# Nanobody variants against the RNA-binding protein KhpA

Target, KhpA from unclassified Candidatus Gracilibacteria: MNEIQFLDYIVKSIVTNKDAVKIERKEDELGVLLTLSLDKADMGTIIGKGGNTINSIRTLVRIFGLQIDKKINIKVLD

Starting nanobody, numbered sequentially along the chain: EVQLQASGGGFVQPGGSLRLSCAASGAISSVILAGWFRQAPGKEREFVSAIGPGLDDRHYYADSVKGRFTISRDNSKNTVYLQMNSLRAEDTATYYCAWLIKSPGRNLHLYWGQGTQVTVSS

Modelled complex:
Amino acid sequence: MNEIQFLDYIVKSIVTNKDAVKIERKEDELGVLLTLSLDKADMGTIIGKGGNTINSIRTLVRIFGLQIDKKINIKVLD
Amino acid sequence: EVQLQASGGGFVQPGGSLRLSCAASGAISSVILAGWFRQAPGKEREFVSAIGPGLDDRHYYADSVKGRFTISRDNSKNTVYLQMNSLRAEDTATYYCAWLIKSPGRNLHLYWGQGTQVTVSS
């Protein structure tokens, strides 16, 4: 199982419009960037109060990346 | 508030087995993911295994533990288990459980247990 599938599972567990969820992956010398696109109506859900939700997601995905020796960052598109 | 209690660690010889338990208590609502992480002295905490509850539970394993470790859960006890077989010295670490829980209003919260020590030594 890879980092895209891991993030996809978590995000689709909390958003209303699962069909709008798209994750693009780019890798360079600095690491892996996962770009998360989703319905504007789900943006508040993904961010959460005080950024609590997105920070939890970032923490889990970052730790997941360490076991595959990759530095993973997440960008949420507005 | 959710509280997690990890247990089942111990001292074991290489090739041996242990079973870890992580019992959750408190205001447990929708569990998105529960799993095991480990930290050896001088190292960062790393992912070991996770289970995503649903109609058909999703099982995730770090490459270093595939085929040796099995994650499972018991919904009736709010408990997640890690069966560790064919243990090696490099598996020596403090094992922490973590639960990602969706509260009402779709907020996610990540809870951590205190950890249980696993030592693999001849």

All structures and binding effects here are computed predictions, not measurements.

## 1. P53V and D56G

Carrying P53V and D56G in CDR2, the binder is predicted to attach more firmly. Its residue 53 keeps a backbone hydrogen bond to target Y9, and neither D56 nor G56 makes steady contact. The gain appears at binder L55, which now packs against target K12, S13 and K18. Removing a proline and adding a glycine may free the loop to settle there. This variant becomes the incumbent, the design that subsequent swaps build on.

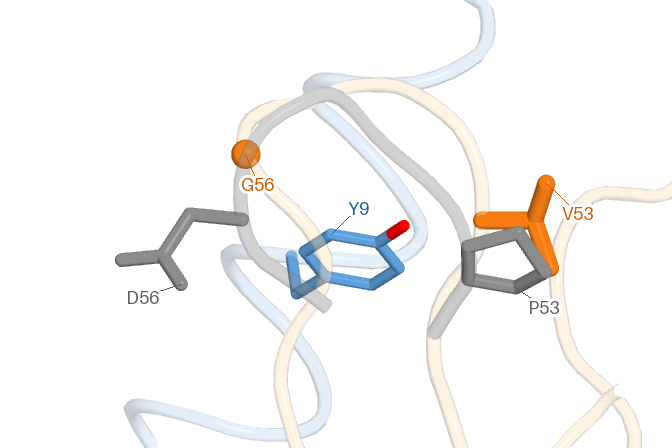
P53V and D56G near target Y9, with old side chains gray, new ones orange and target residues blue. Each close-up shows one of several predicted models, with close polar atoms joined by dashes; only those that persist from model to model count as bonds in the text.

## 2. L33F and L110I

With L33F in CDR1 and L110I in CDR3, predicted binding weakens sharply. In the incumbent, binder L33 rests on target F6, and L110 on target T59 and L60. The variant has no reliable docked arrangement. Both swaps remain hydrophobic, so size or branching may be the problem.

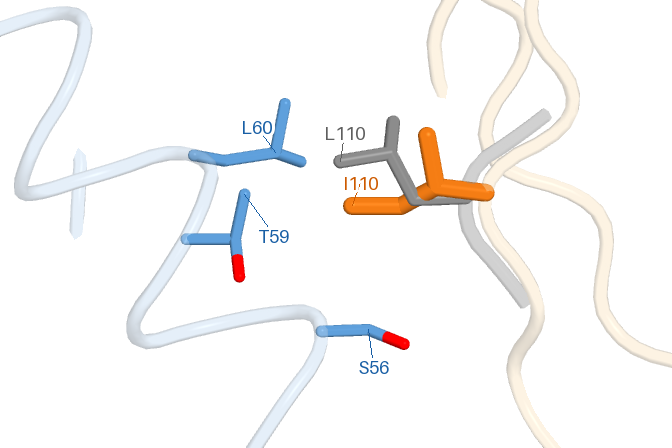
L110I beside target S56, T59 and L60.

## 3. G54A and N107R

It seems that G54A in CDR2 and N107R in CDR3, placed in the incumbent, are strongly unfavorable to predicted binding. Binder A54 gains a backbone hydrogen bond to target Y9, which glycine only grazed. However, R107 loses the asparagine's packing and hydrogen bond at target K49, and binder L55, L100 and L108 also shed contacts. A positive charge may sit poorly near that lysine.

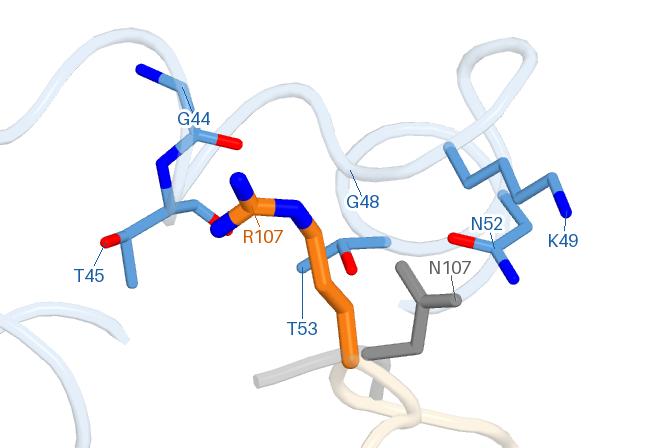
N107R among target residues including K49, N52 and T53.

## 4. V53P and L55I

As for V53P and L55I, the binder ends up binding worse in the model. The restored proline keeps the backbone bond to target Y9, but I55 holds none of the leucine's packing on target Y9, K12, S13 and K18. Either a stiffer loop or isoleucine's branching near the backbone could be responsible.

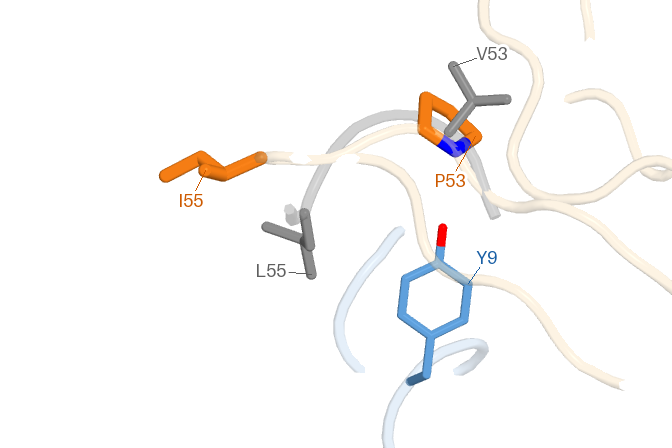
L55I and V53P near target Y9, with the old binder laid onto the new pose.

## 5. I32Y and L100V

Carrying I32Y in CDR1 and L100V in CDR3, the binder is expected to attach less firmly. It docks differently: residue 32 leaves target S13 and I14 for M1, while residue 100 keeps target I10 but trades L60 for F6. The bulkier tyrosine or the shorter valine may fit the original arrangement poorly.

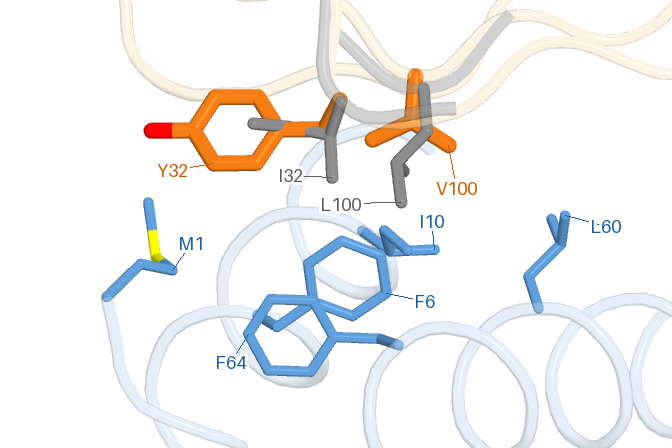
I32Y and L100V with target M1, F6, I10, L60 and F64, the old binder laid onto the new pose.

## 6. L55R and L108D

With L55R and L108D, computed binding weakens greatly. Binder R55 has no lasting contact. In CDR3, L108 packed against target I14, T53 and I57, with backbone bonds to T53 and S56, whereas D108 merely brushes target N52. New contacts from binder H109 to target T53 do not compensate. Charged groups probably cannot replace the nonpolar packing of these leucines.

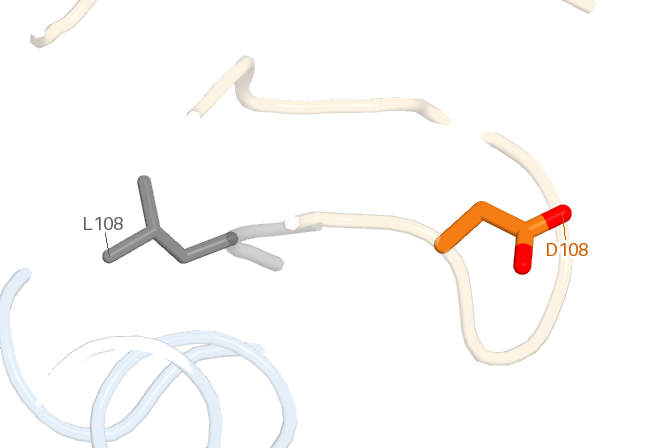
L108D, with the old binder laid onto the new pose and no target residue close enough to draw.

## 7. G54T and L100H

It seems that G54T and L100H together are highly unfavorable to modelled binding. No dependable pose emerges. Binder L100 normally lies against target I10 and L60, a hydrophobic patch that may not suit a polar ring. Threonine could also crowd CDR2, where G54 sits just beside target Y9.

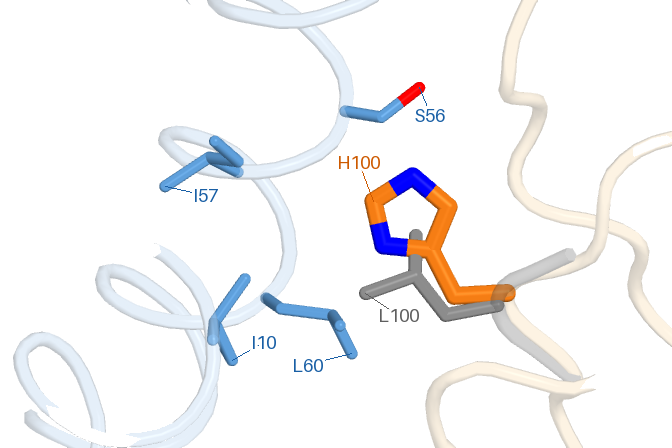
L100H near target I10, S56, I57 and L60, with the variant laid onto the earlier design's pose.

## 8. N107G and L110V

As for N107G and L110V, the binder ends up binding far worse by prediction. Its G107 loses the contacts with target K49. V110 keeps target L60 and gains packing and a backbone bond at S56, but lets go of T59. Both swaps shrink side chains, which may leave CDR3 less well seated.

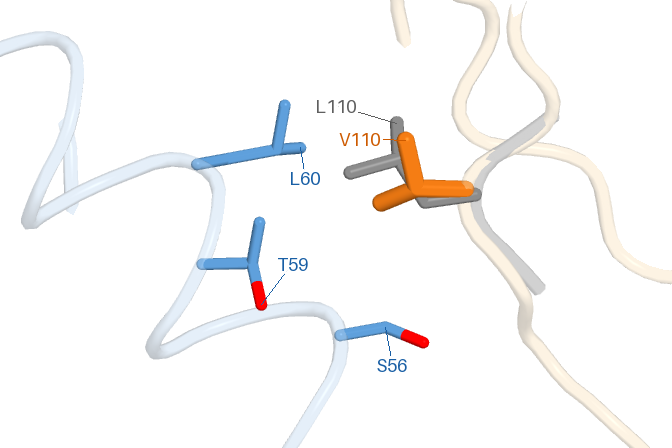
L110V beside target S56, T59 and L60.

## 9. I32V and G54A

Carrying I32V and G54A, the binder is predicted to hold the target more firmly. Its V32 keeps target S13 but gives up I14, and L55 releases target K18. Binder A54 and G52 both gain backbone bonds to target Y9, so alanine may steady the loop around that tyrosine. G54A also appears in variant 3, which makes N107R the likelier cause of that loss. This variant becomes the incumbent.

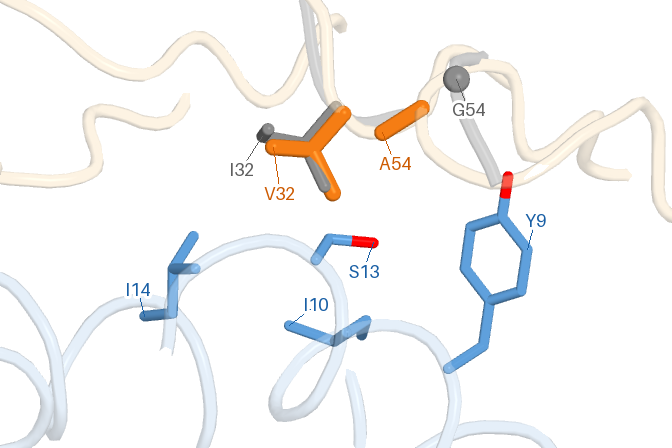
I32V and G54A with target Y9, I10, S13 and I14.

## 10. L33N and L108G

With L33N and L108G, predicted binding falls steeply. Binder residue 33 leaves target F6 to pack against and hydrogen-bond with Y9. G108 retains the backbone bond to target T53 but has no side chain to cover I14, T53 and I57. Binder L100 also loses target I10. The new polar contact apparently cannot repay the lost hydrophobic packing.

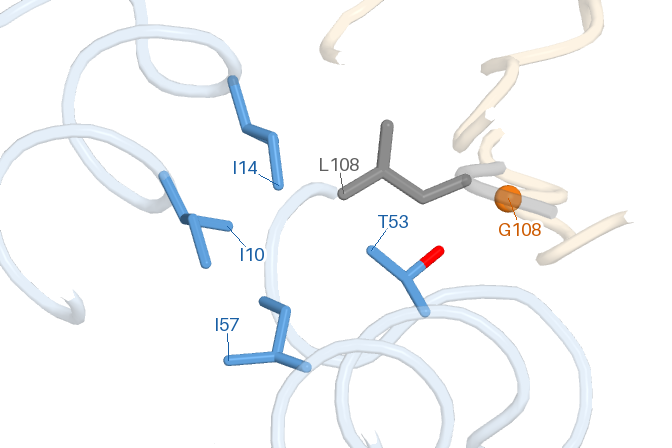
L108G with target I10, I14, T53 and I57.

## 11. R106Y and N107Q

It seems that R106Y and N107Q in CDR3 are together inconsequential for predicted binding. Binder R106 packed on target T45, while Y106 only skims target T53. Q107 preserves the hydrogen bond to the backbone of target K49 and adds packing there. A small loss and a small gain may cancel. The incumbent stays.

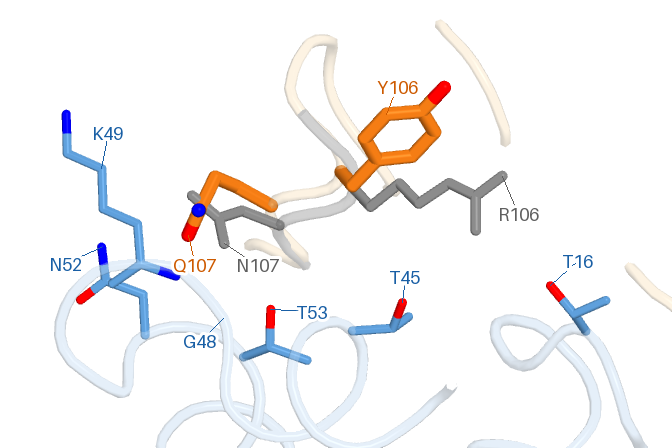
N107Q and R106Y among target residues including T45, K49 and T53.

## 12. S103G and N107E

As for S103G and N107E in CDR3, the binder ends up binding better in the model. Its residue 103 has no steady contact before or after, and E107 gives up the bond to target K49, only grazing N52 and T53. The gains lie nearby: binder K102 hydrogen-bonds to the backbone of target S13, and R106 to target T45. Glycine may let the loop adjust, or glutamate may suit the positive charge of K49 from a distance. This variant becomes the incumbent.

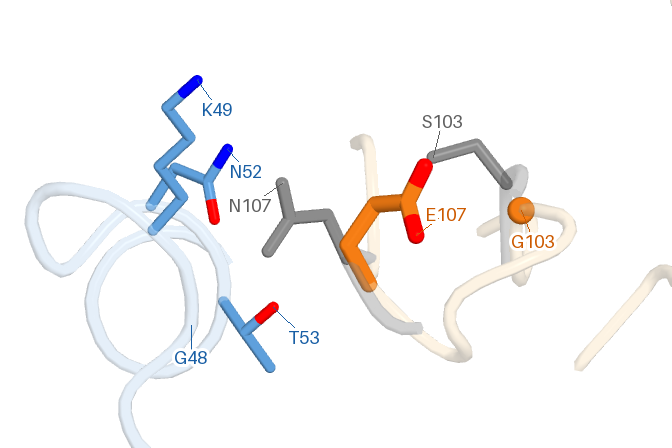
N107E and S103G with target G48, K49, N52 and T53.

## 13. V32E and R106F

Carrying V32E and R106F, the binder is expected to attach much less firmly. Its E32 trades packing on target S13 for hydrogen bonds to S13 and Y9. F106 cannot make the arginine's hydrogen bonds to target T16 and T45, and binder L100 loses target I10. Arginine may matter more here than in variant 11, now that it bonds to T45, although the charge at 32 could also be responsible.

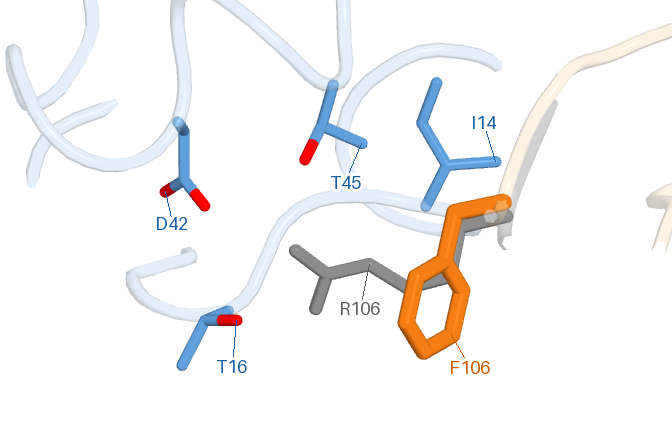
R106F with target I14, T16, D42 and T45.

## 14. G56A and L100R

With G56A and L100R, modelled binding weakens drastically. The variant finds no convincing pose. Arginine would bring a charge onto target I10 and L60, where binder L100 packs. Alanine might also strain CDR2, where the G56 backbone bonds to target Y9.

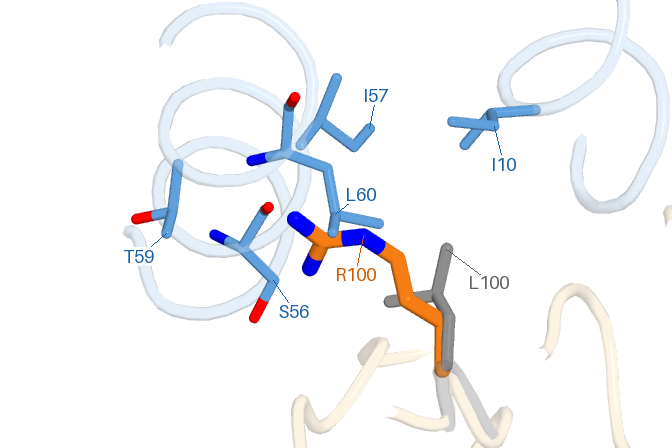
L100R near target I10, T59 and L60, with the variant laid onto the earlier design's pose.

## 15. R106V and L110T

It seems that R106V and L110T, placed in the incumbent, are very unfavorable to computed binding. Binder V106 loses the bonds to target T16 and T45. T110 makes only glancing contact with target S56 and L60, and framework residue F37 of the binder also loses L60. The shorter side chains probably weaken both a polar anchor and the hydrophobic patch.

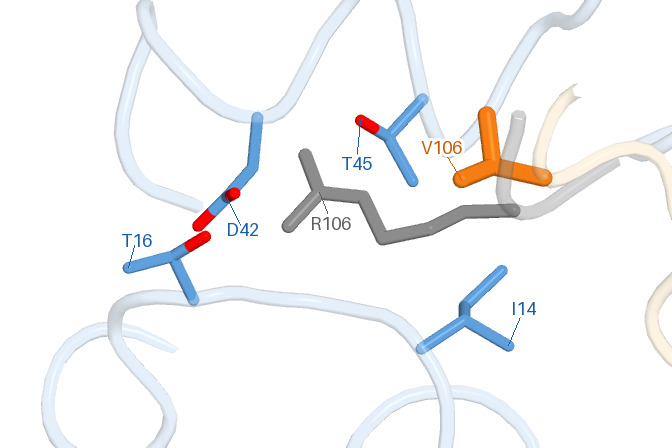
R106V with target I14, T16, D42 and T45.

## 16. A54R and L55Q

As for A54R and L55Q, the binder ends up binding worse by prediction. Its R54 keeps the backbone bond to target Y9 and adds packing, but Q55 scarcely reaches target Y9, K12 and S13. Binder V32 and L33 gain contact with Y9, while G52 and G56 lose their backbone bonds to it. The swaps appear to loosen the hold of CDR2 on this tyrosine.

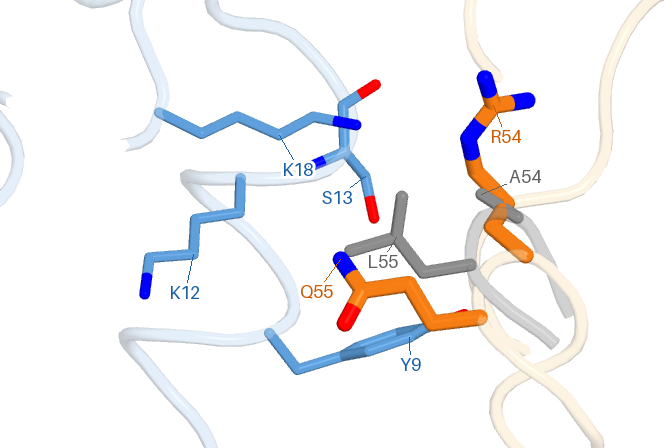
L55Q and A54R with target Y9, K12, S13 and K18.

## What KhpA wants from a binder

Variant 12 is the best design overall, carrying I32V, P53V, G54A, D56G, S103G and N107E. It has a confidently modelled interface and is predicted to bind far better than the starting nanobody.

Its sequence: EVQLQASGGGFVQPGGSLRLSCAASGAISSVVLAGWFRQAPGKEREFVSAIGVALGDRHYYADSVKGRFTISRDNSKNTVYLQMNSLRAEDTATYYCAWLIKGPGRELHLYWGQGTQVTVSS

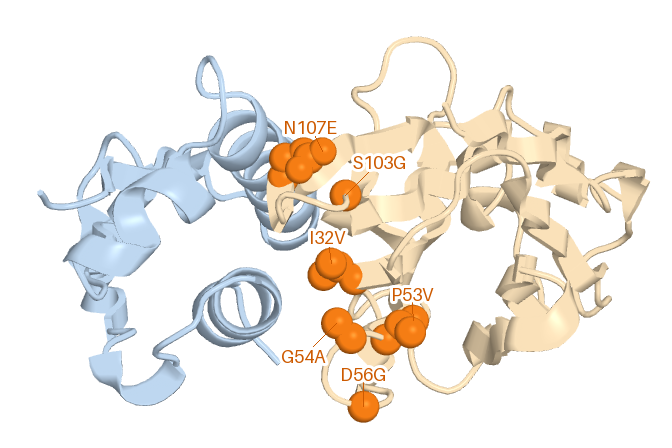
The final complex, with the target pale blue, the binder pale orange and side chains that differ from the start as orange spheres.

Every swap is tested in a pair, so preferences at single positions are inferences.

The predictions favor hydrophobic coverage of the target's helices, with leucine at binder 33 against target F6, at 100 against I10 and L60, at 108 against I14, T53 and I57, and at 110 against T59 and L60. Binder framework residues F37, F47 and W112, never varied, extend this cover around target I63.

They also favor a CDR2 whose backbone, from binder G52 to G56, hydrogen-bonds to target Y9. Valine at 53, alanine at 54 and glycine at 56 suit this loop, with leucine at 55 packing on target Y9, K12 and S13. In CDR1, a compact valine at 32 suits target S13.

Polar contacts are favored from binder K102 to the backbone of target S13, and from R106 to target T16 and T45. The accompanying G103 and E107 may help indirectly.

The predictions argue against arginine at binder 107, bulk or charge at 32, and larger side chains than alanine at 54. Above all, they argue against replacing the leucines at binder 33, 55, 100, 108 and 110, even with other hydrophobic residues.